# Mutating a nanobody against a winged helix-turn-helix regulator

The target was a winged helix-turn-helix transcriptional regulator from Rhodobacterales.

Target sequence: MKQDQKPRPRQLTSFVTFRLARLQASLNAQATAILKANSGLSLVEWRILQTLEWFEFNTLKQLSDVTEIDKGQLSRKIAAMVDKGLLEQTPDDLDKRVQHLNLTQRARDICAKAVPIMQARQDHLLKDVSKDDLEEFYKVIAKLEAASKTREIP

Starting nanobody, the first template (numbered sequentially): QVQLVESGGGPVEAGGSLRLSCAASGRTDRPYLMAWFRQAPGKEREFLSVLSARGSRTSIADSVKGRFTMSRDPAKITVYLQMNGLKPEDTAVYYCAAVGYSEGIDIFNKYDYDDWGQGTQVTVSS

Structure prediction before any mutation:
């Protein structure tokens, strides 16, 4: 518990951005464990598969443009997922240098079984969070998102 | 950055059908998802249906599964919600929503959607 003293934003660990990073790391660790135990997928594999399935990105470039993963690292992860039978690549009809990415049926089946498990994880995360608190939390998130778009601080 | 306009709402008798339309316009260089939500009087906005970016997959909320179908006009940037077997409990304002990719997105969560239409009222009489 913090003492009733003047706020000191100079301590990086008290910054909201630092707390969000710690929370994100904890949430990622939980998702990783649940996915491994119930699907055999890594968190990155799960995110790539869900992204391809719903947003229907179908090239390495498209996927690279929307993820935090650099193109070289992403290429290696995709190749590994092809080797594991999760993805397949086919040449584009018009430009054979372009490879299209598709989920295999095995990947679709794995994801279909994992979705309800990941939804149950979401329910567990929120079980002690009231609807009012959750709505206020999303309002705060929206304010932070808006504030973060400013590139210059007066 | 996507402008959404819903249409097709109105009064309907119980057991009847309505087809809602949502026309999308505006600039985007990225695939986006379109979804339907509704908000009944005194209740929170709830997820109904989402269509994958190119229209090959849909998800429908259990509460309306078998009665509601989401589809897309391949010739236009328009999505539809076909509502059959309407009940008085389906009375609500129906909203079209759109979202582009972001990491960790929850496509079932209203708070993750960036763009919203103004809504269209559906009133089901008994």
């Amino acid at each position: 518990m913090k003492q009733d003293q003047k706020p000191r934003p100079r301590q990086l660990t008290s910054f909201v951005t630092f707390r969000l990073a710690r929370l994100q790391a904890s949430l990622n660790a939980q998702a990783t464990a649940i996915l491994k135990a119930n699907s055999g997928l890594s968190l990155v594999e799960w995110r790539i598969l869900q992204t391809l399935e719903w947003f229907e990105f179908n090239t390495l470039k498209q996927l690279s443009d929307v993820t935090e993963i650099d193109k070289g690292q992403l290429s290696r992860k995709i190749a590994a997922m092809v080797d594991k039978g999760l993805l397949e690549q086919t040449p584009d009809d018009l430009d054979k240098r372009v490879q299209h990415l598709n989920l295999t049926q095995r990947a679709r089946d794995i994801c279909a079984k994992a979705v309800p498990i990941m939804q149950a994880r979401q329910d567990h995360l929120l079980k002690d969070v009231s609807k009012d608190d959750l709505e206020e939390f999303y309002k705060v998130i929206a304010k932070l998102e808006a504030a973060s778009k400013t590139r210059e601080i007066p | 950055q996507v402008q959404l306009v819903e249409s097709g709402g109105g009064p309907v008798e119980a057991g009847g059908s309505l087809r809602l339309s949502c026309a999308a316009s505006g600039r985007t260089d990225r695939p986006y998802l379109m979804a339907w939500f509704r908000q009944a009087p005194g209740k929170e906005r709830e997820f109904l249906s989402v269509l994958s970016a190119r229209g090959s997959r849909t998800s429908i909320a259990d509460s309306v599964k078998g009665r509601f179908t989401m589809s897309r006009d391949p010739a236009k940037i328009t999505v539809y919600l076909q509502m059959n077997g309407l009940k008085p409990e389906d009375t609500a304002v129906y909203y079209c929503a759109a979202v582009g990719y972001s990491e960790g997105i929850d496509i079932f969560n209203k708070y993750d959607y960036d763009d919203w239409g103004q809504g269209t009222q559906v009133t089901v009489s008994s």

All structures and outcomes here were predicted by computation, and none was measured experimentally.

## Design 1: Leu33 to Val, Tyr101 to Leu

The binder's Leu33 (CDR1) packed against target Trp54 and Phe55, and its Tyr101 (CDR3) against target Thr51, Phe55, Phe57 and Val66. For this variant, predicted affinity held steady, and the template was retained. Val33 kept both partners, while Leu101 met target Phe55, Gln62 and Val66. Smaller hydrophobic side chains apparently sufficed.

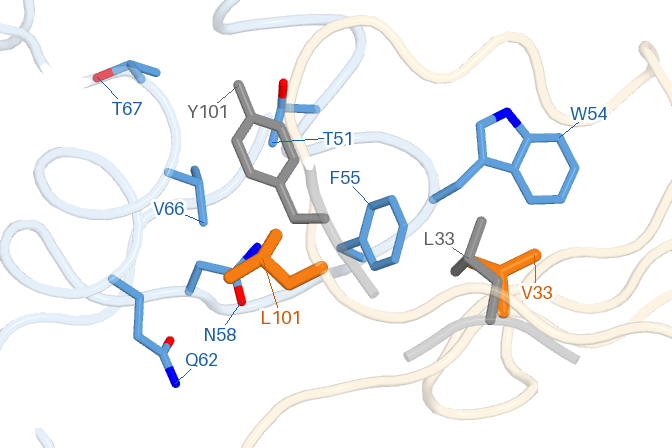
Leu33 to Val and Tyr101 to Leu near target Trp54, Phe55 and Val66, with old side chains gray, new ones orange and target residues blue. Only one of the repeated predictions is pictured each time, with dashes for its possible hydrogen bonds; the discussion ignores those that don't recur across predictions.

## Design 2: Glu103 to Ile

Glu103 (CDR3) formed a salt bridge with target Arg47. The sequence containing Ile103 was predicted to bind about as tightly and was not adopted. Isoleucine packed against that arginine, perhaps offsetting the lost charge pair.

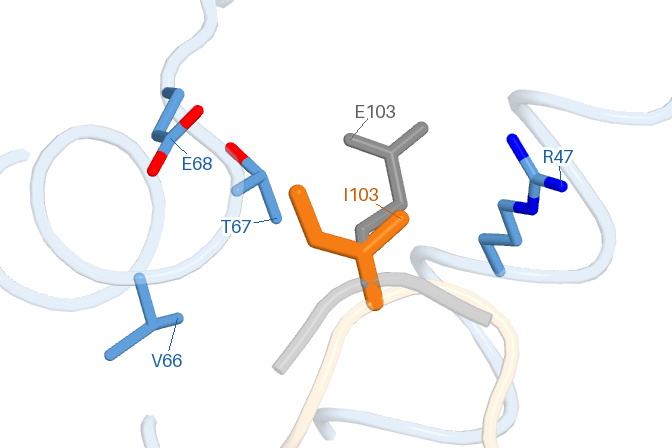
Glu103 to Ile beside target Arg47.

## Design 3: Leu51 to Phe, Tyr101 to Thr

Leu51 (CDR2) grazed target Trp54, while Tyr101 had its four partners. Note on this pair: predicted binding went down, so the template stayed. Phe51 made no lasting contact, and Thr101 reached only target Phe55. Threonine may have been too short where leucine had served, although Phe51 could share the blame.

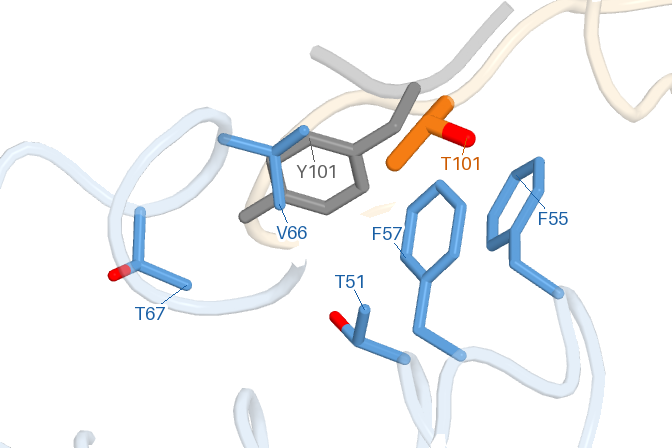
Tyr101 to Thr near target Thr51, Phe55, Phe57 and Val66.

## Design 4: Leu33 to Pro, Gly55 to Ser

Leu33 lay against target Trp54 and Phe55, and Gly55 (CDR2) brushed target Glu56. For this variant, predicted affinity declined sharply, and it was discarded. No reliable complex emerged. Either mutation could have distorted the backbone, since proline restricts it and glycine permits unusual turns.

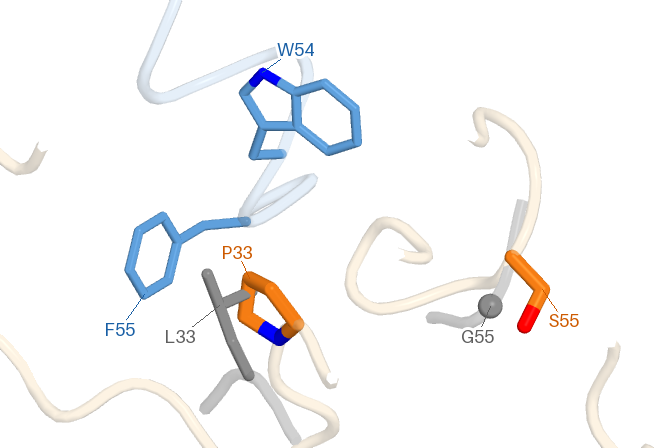
Leu33 to Pro and Gly55 to Ser, with target Trp54 and Phe55.

## Design 5: Leu33 to Phe

Leu33, the neighbor of target Trp54 and Phe55, was mutated alone. The sequence containing Phe33 was predicted to bind far more loosely and was dropped. Its placement was uncertain, but a ring probably crowded a space that accepted leucine or valine.

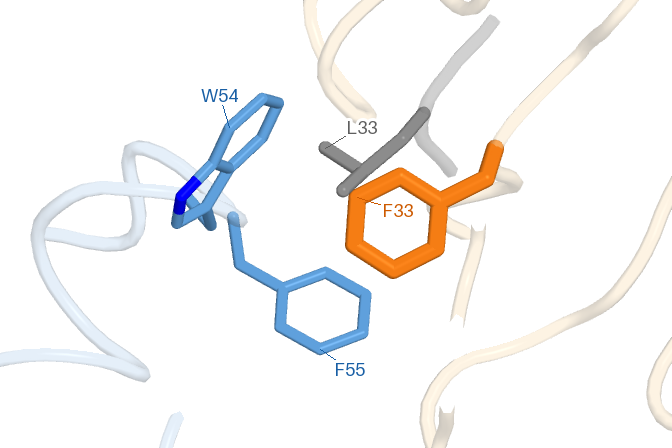
Leu33 to Phe beside target Trp54 and Phe55.

## Design 6: Thr58 to Asn

Thr58 (CDR2) only skimmed target Trp54. Note on Asn58: predicted binding stayed put, as did the template. Asparagine remained equally peripheral, and a new contact between binder Phe108 and target Gln119 brought no evident benefit.

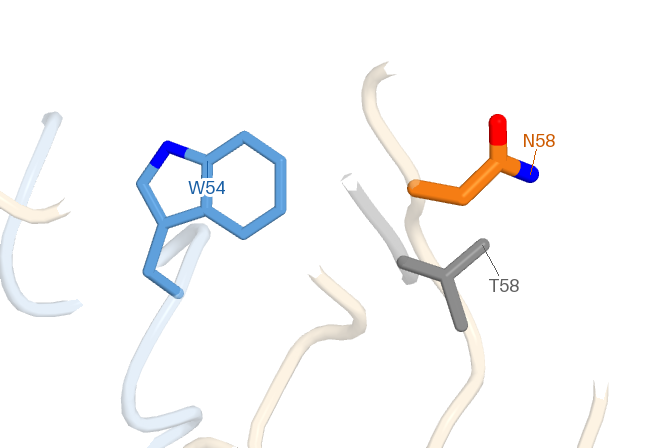
Thr58 to Asn near target Trp54.

## Design 7: Pro31 to Ile, Leu33 to Thr

In CDR1, Pro31 rested on target Phe57, and Leu33 on target Trp54 and Phe55. For this variant, predicted affinity fell steeply, leaving the template in place. The model found no dependable arrangement. Threonine resembles the tolerated valine in shape, so its polarity may have hurt, as may the loss of proline's rigidity.

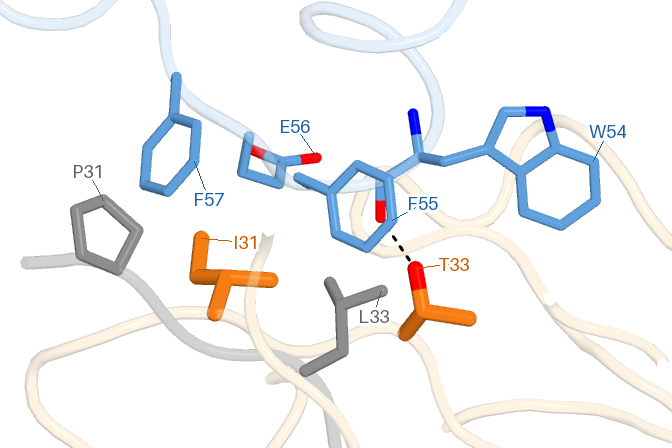
Pro31 to Ile and Leu33 to Thr near target Trp54, Phe55 and Phe57.

## Design 8: Ala53 to Arg

Ala53 (CDR2) packed against target Phe55, and its backbone hydrogen-bonded to target Trp54 and Glu56. The sequence containing Arg53 was predicted to bind more tightly and became the template. Arginine kept those contacts, reached target Phe57 and added hydrogen bonds to the backbone of target Phe55 and Glu56. Its length and hydrogen-bond donors likely suited this junction of helix and loop.

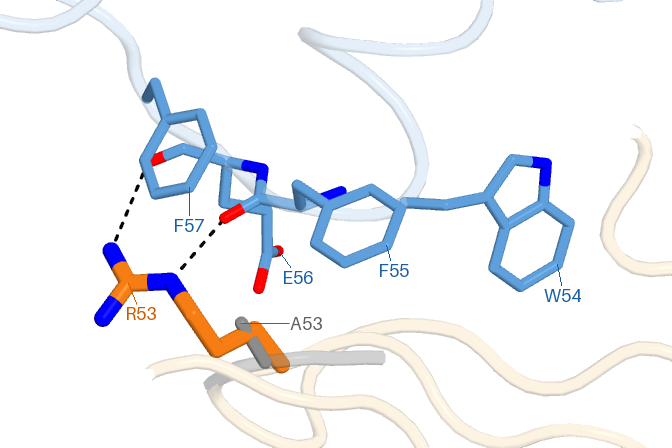
Ala53 to Arg beside target Trp54, Phe55, Glu56 and Phe57.

## Design 9: Ser52 to Thr, Arg54 to Asn

In CDR2, Ser52 touched target Trp54, and both Ser52 and the Arg54 backbone hydrogen-bonded to target Glu56. Note on this pair: predicted binding dropped greatly, and the template stood. No convincing complex formed. Threonine's extra methyl may have crowded the site, or asparagine may have lost arginine's packing against the glutamate.

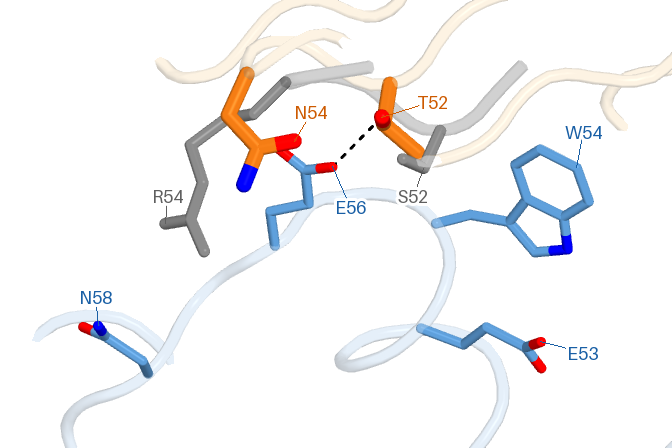
Ser52 to Thr and Arg54 to Asn near target Trp54 and Glu56.

## Design 10: Lys110 to Glu

Lys110 (CDR3) had no persistent target contact. For the Glu110 variant, predicted affinity was essentially unchanged, so lysine stayed. Glutamate also found no partner, which probably made the charge reversal harmless.

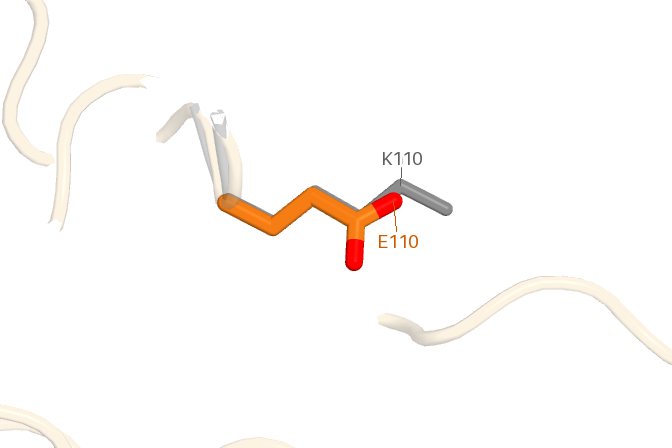
Lys110 to Glu, with no target residue near enough to draw.

## Design 11: Gly104 to Ser

Gly104 (CDR3) lightly touched target Arg47. The sequence containing Ser104 was predicted to bind with similar tightness and was set aside. Serine made no lasting contact, suggesting a marginal position, although binder Tyr101 gained a hydrogen bond to target Thr51.

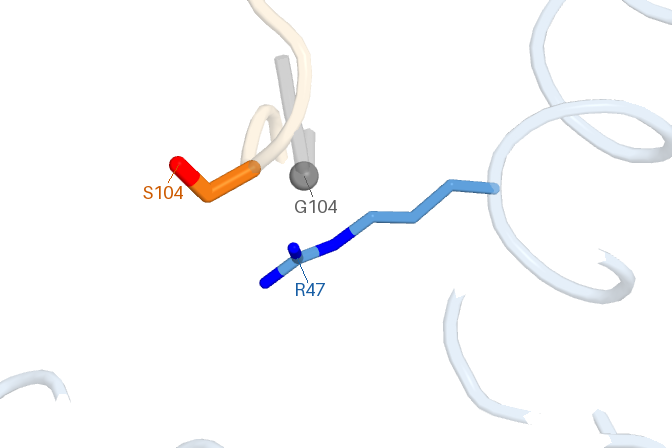
Gly104 to Ser near target Arg47.

## Design 12: Arg57 to Tyr, Val99 to Phe

Arg57 (CDR2) formed a salt bridge with target Glu53 and packed against target Trp54 and the like-charged Arg108. Val99 (CDR3) grazed target Phe55. Note on this pair: predicted binding went far down, and neither mutation was kept. The complex could not be modelled reliably, so lost charge pairing and added bulk both remained possible causes.

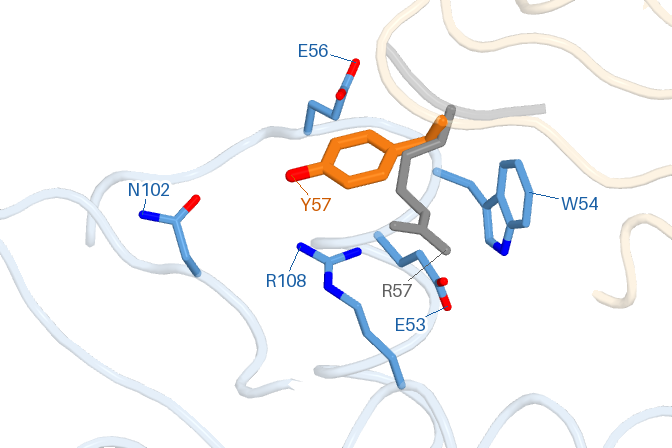
Arg57 to Tyr, overlaid on the template's pose, near target Glu53, Trp54 and Arg108.

## Design 13: Tyr111 to Pro

Tyr111 (CDR3) packed against target Leu134 and Tyr138. For the Pro111 variant, predicted affinity declined, and tyrosine was retained. Proline held neither contact, and binder Lys110 came near the like-charged target Lys131. The ring probably provided useful hydrophobic cover.

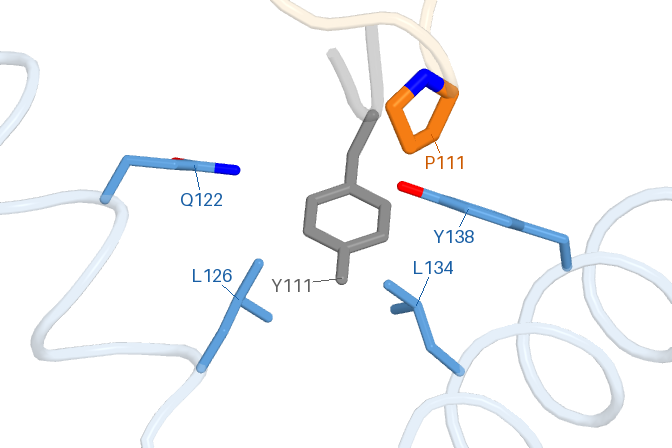
Tyr111 to Pro near target Leu134 and Tyr138.

## Design 14: Ser52 to Arg

Ser52 sat against target Trp54 and hydrogen-bonded to target Glu56. The sequence containing Arg52 was predicted to bind much more loosely and was rejected. No credible pose resulted. Despite the nearby negative charge, the space seemed to need a small residue, consistent with design 9.

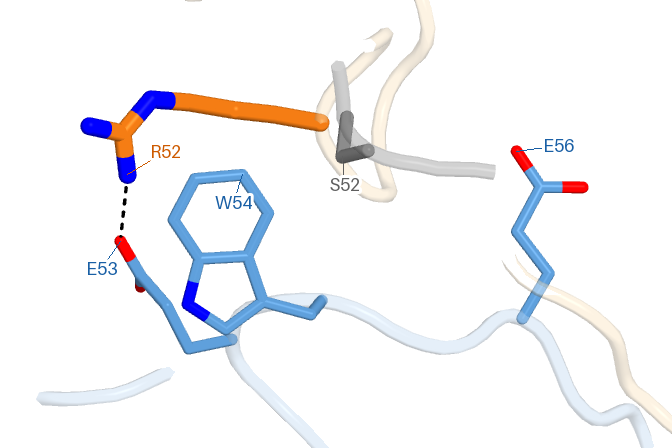
Ser52 to Arg beside target Glu53, Trp54 and Glu56.

## Design 15: Ser56 to Tyr, Ile105 to Glu

Ser56 (CDR2) hydrogen-bonded to target Glu56, and Ile105 (CDR3) packed against target Phe55. Note on this pair: predicted binding fell markedly, so the template remained. Tyr56 touched the glutamate without hydrogen bonding, Glu105 lost its hold, and binder Pro31 left target Phe57. A charge probably suited the aromatic surface poorly, though neither mutation was tested alone.

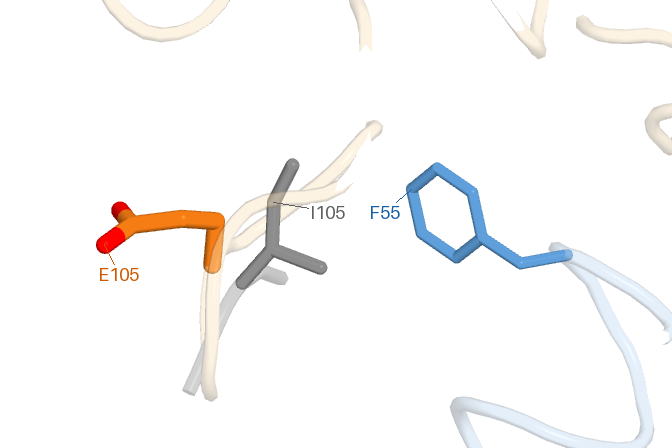
Ile105 to Glu near target Phe55.

## Design 16: Ser56 to Ala, Asn109 to Thr

Ser56 offered its hydroxyl to target Glu56, while Asn109 (CDR3) brushed target Gln122. For this variant, predicted affinity declined, and the template was unchanged. Ala56 scarcely reached the glutamate, and Thr109 had no regular partner. The missing hydrogen bond, also absent in design 15, was the likelier cause.

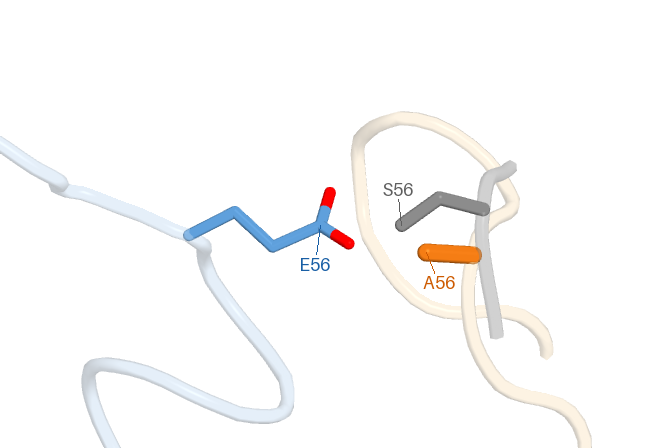
Ser56 to Ala beside target Glu56.

## Design 17: Val99 to Ala, Asn109 to Phe

Val99 and Asn109 made only glancing contact with target Phe55 and Gln122, respectively. The sequence containing Ala99 and Phe109 was predicted to bind more tightly and became the template. Ala99 remained marginal, while Phe109 packed against target Gln122 and Leu126. The ring plausibly covered hydrophobic surface beyond the reach of asparagine or threonine, but its effect was not isolated.

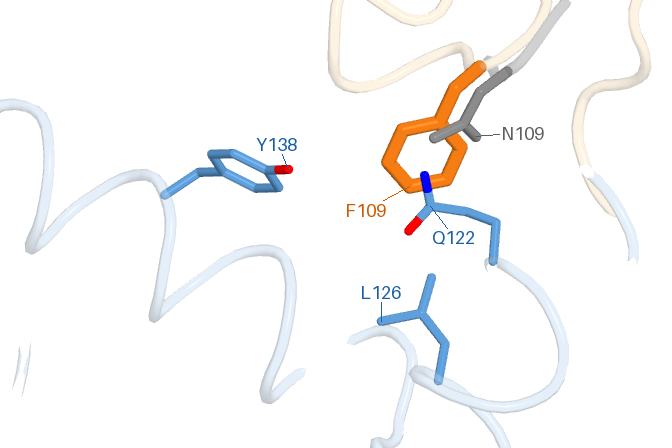
Asn109 to Phe near target Gln122, Leu126 and Tyr138.

## Design 18: Ile107 to Leu, Asp112 to Tyr

In CDR3, Ile107 packed against target Trp54, and Asp112 skimmed target Tyr138. Note on this pair: predicted binding went up, and both mutations were carried forward. Leu107 kept the tryptophan contact, while Tyr112 merely grazed target Phe55. Elsewhere, binder Ile105 reached target Gln50, binder Asp106 hydrogen-bonded to target Gln122, and binder Phe109 shifted from that glutamine to target Tyr138. The gain may therefore have come from the loop settling differently.

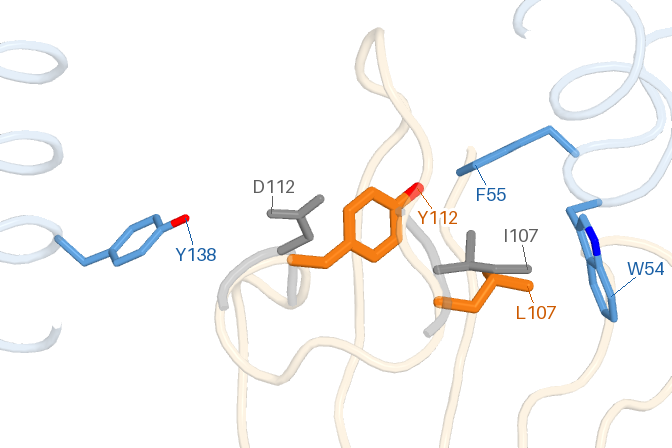
Ile107 to Leu and Asp112 to Tyr near target Trp54, Phe55 and Tyr138.

## The resulting nanobody

Design 18 was the best overall, with far stronger predicted binding than the start. It carried Arg53, Ala99, Leu107, Phe109 and Tyr112.

Final sequence: QVQLVESGGGPVEAGGSLRLSCAASGRTDRPYLMAWFRQAPGKEREFLSVLSRRGSRTSIADSVKGRFTMSRDPAKITVYLQMNGLKPEDTAVYYCAAAGYSEGIDLFFKYYYDDWGQGTQVTVSS

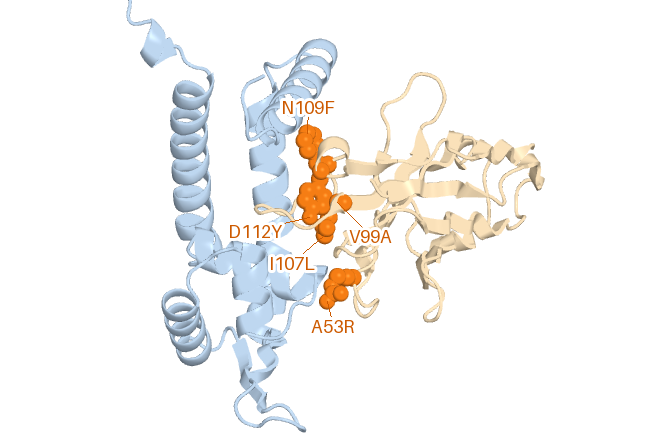
The final complex, with the target pale blue, the binder pale orange and mutated side chains as orange spheres.

## What the predictions favored

The interface centered on target Trp54, Phe55 and Phe57. Against these aromatics, the predictions favored a modest aliphatic residue at binder position 33, tyrosine or leucine at 101, and aliphatic side chains at 105 and 107.

Around target Glu56, they favored small hydrogen-bonding serines at binder positions 52 and 56, with arginine at 53 reaching the target backbone. A second patch, target Leu126, Leu134 and Tyr138, suited aromatic rings at binder positions 109 and 111.

Binder positions 58, 103, 104 and 110 tolerated the substitutions tried. The clearest things to avoid were bulk at 33 or 52 and proline at 111. Paired mutations also cautioned against threonine or proline at 33, threonine at 101, negative charge at 105 and removing the serine at 56.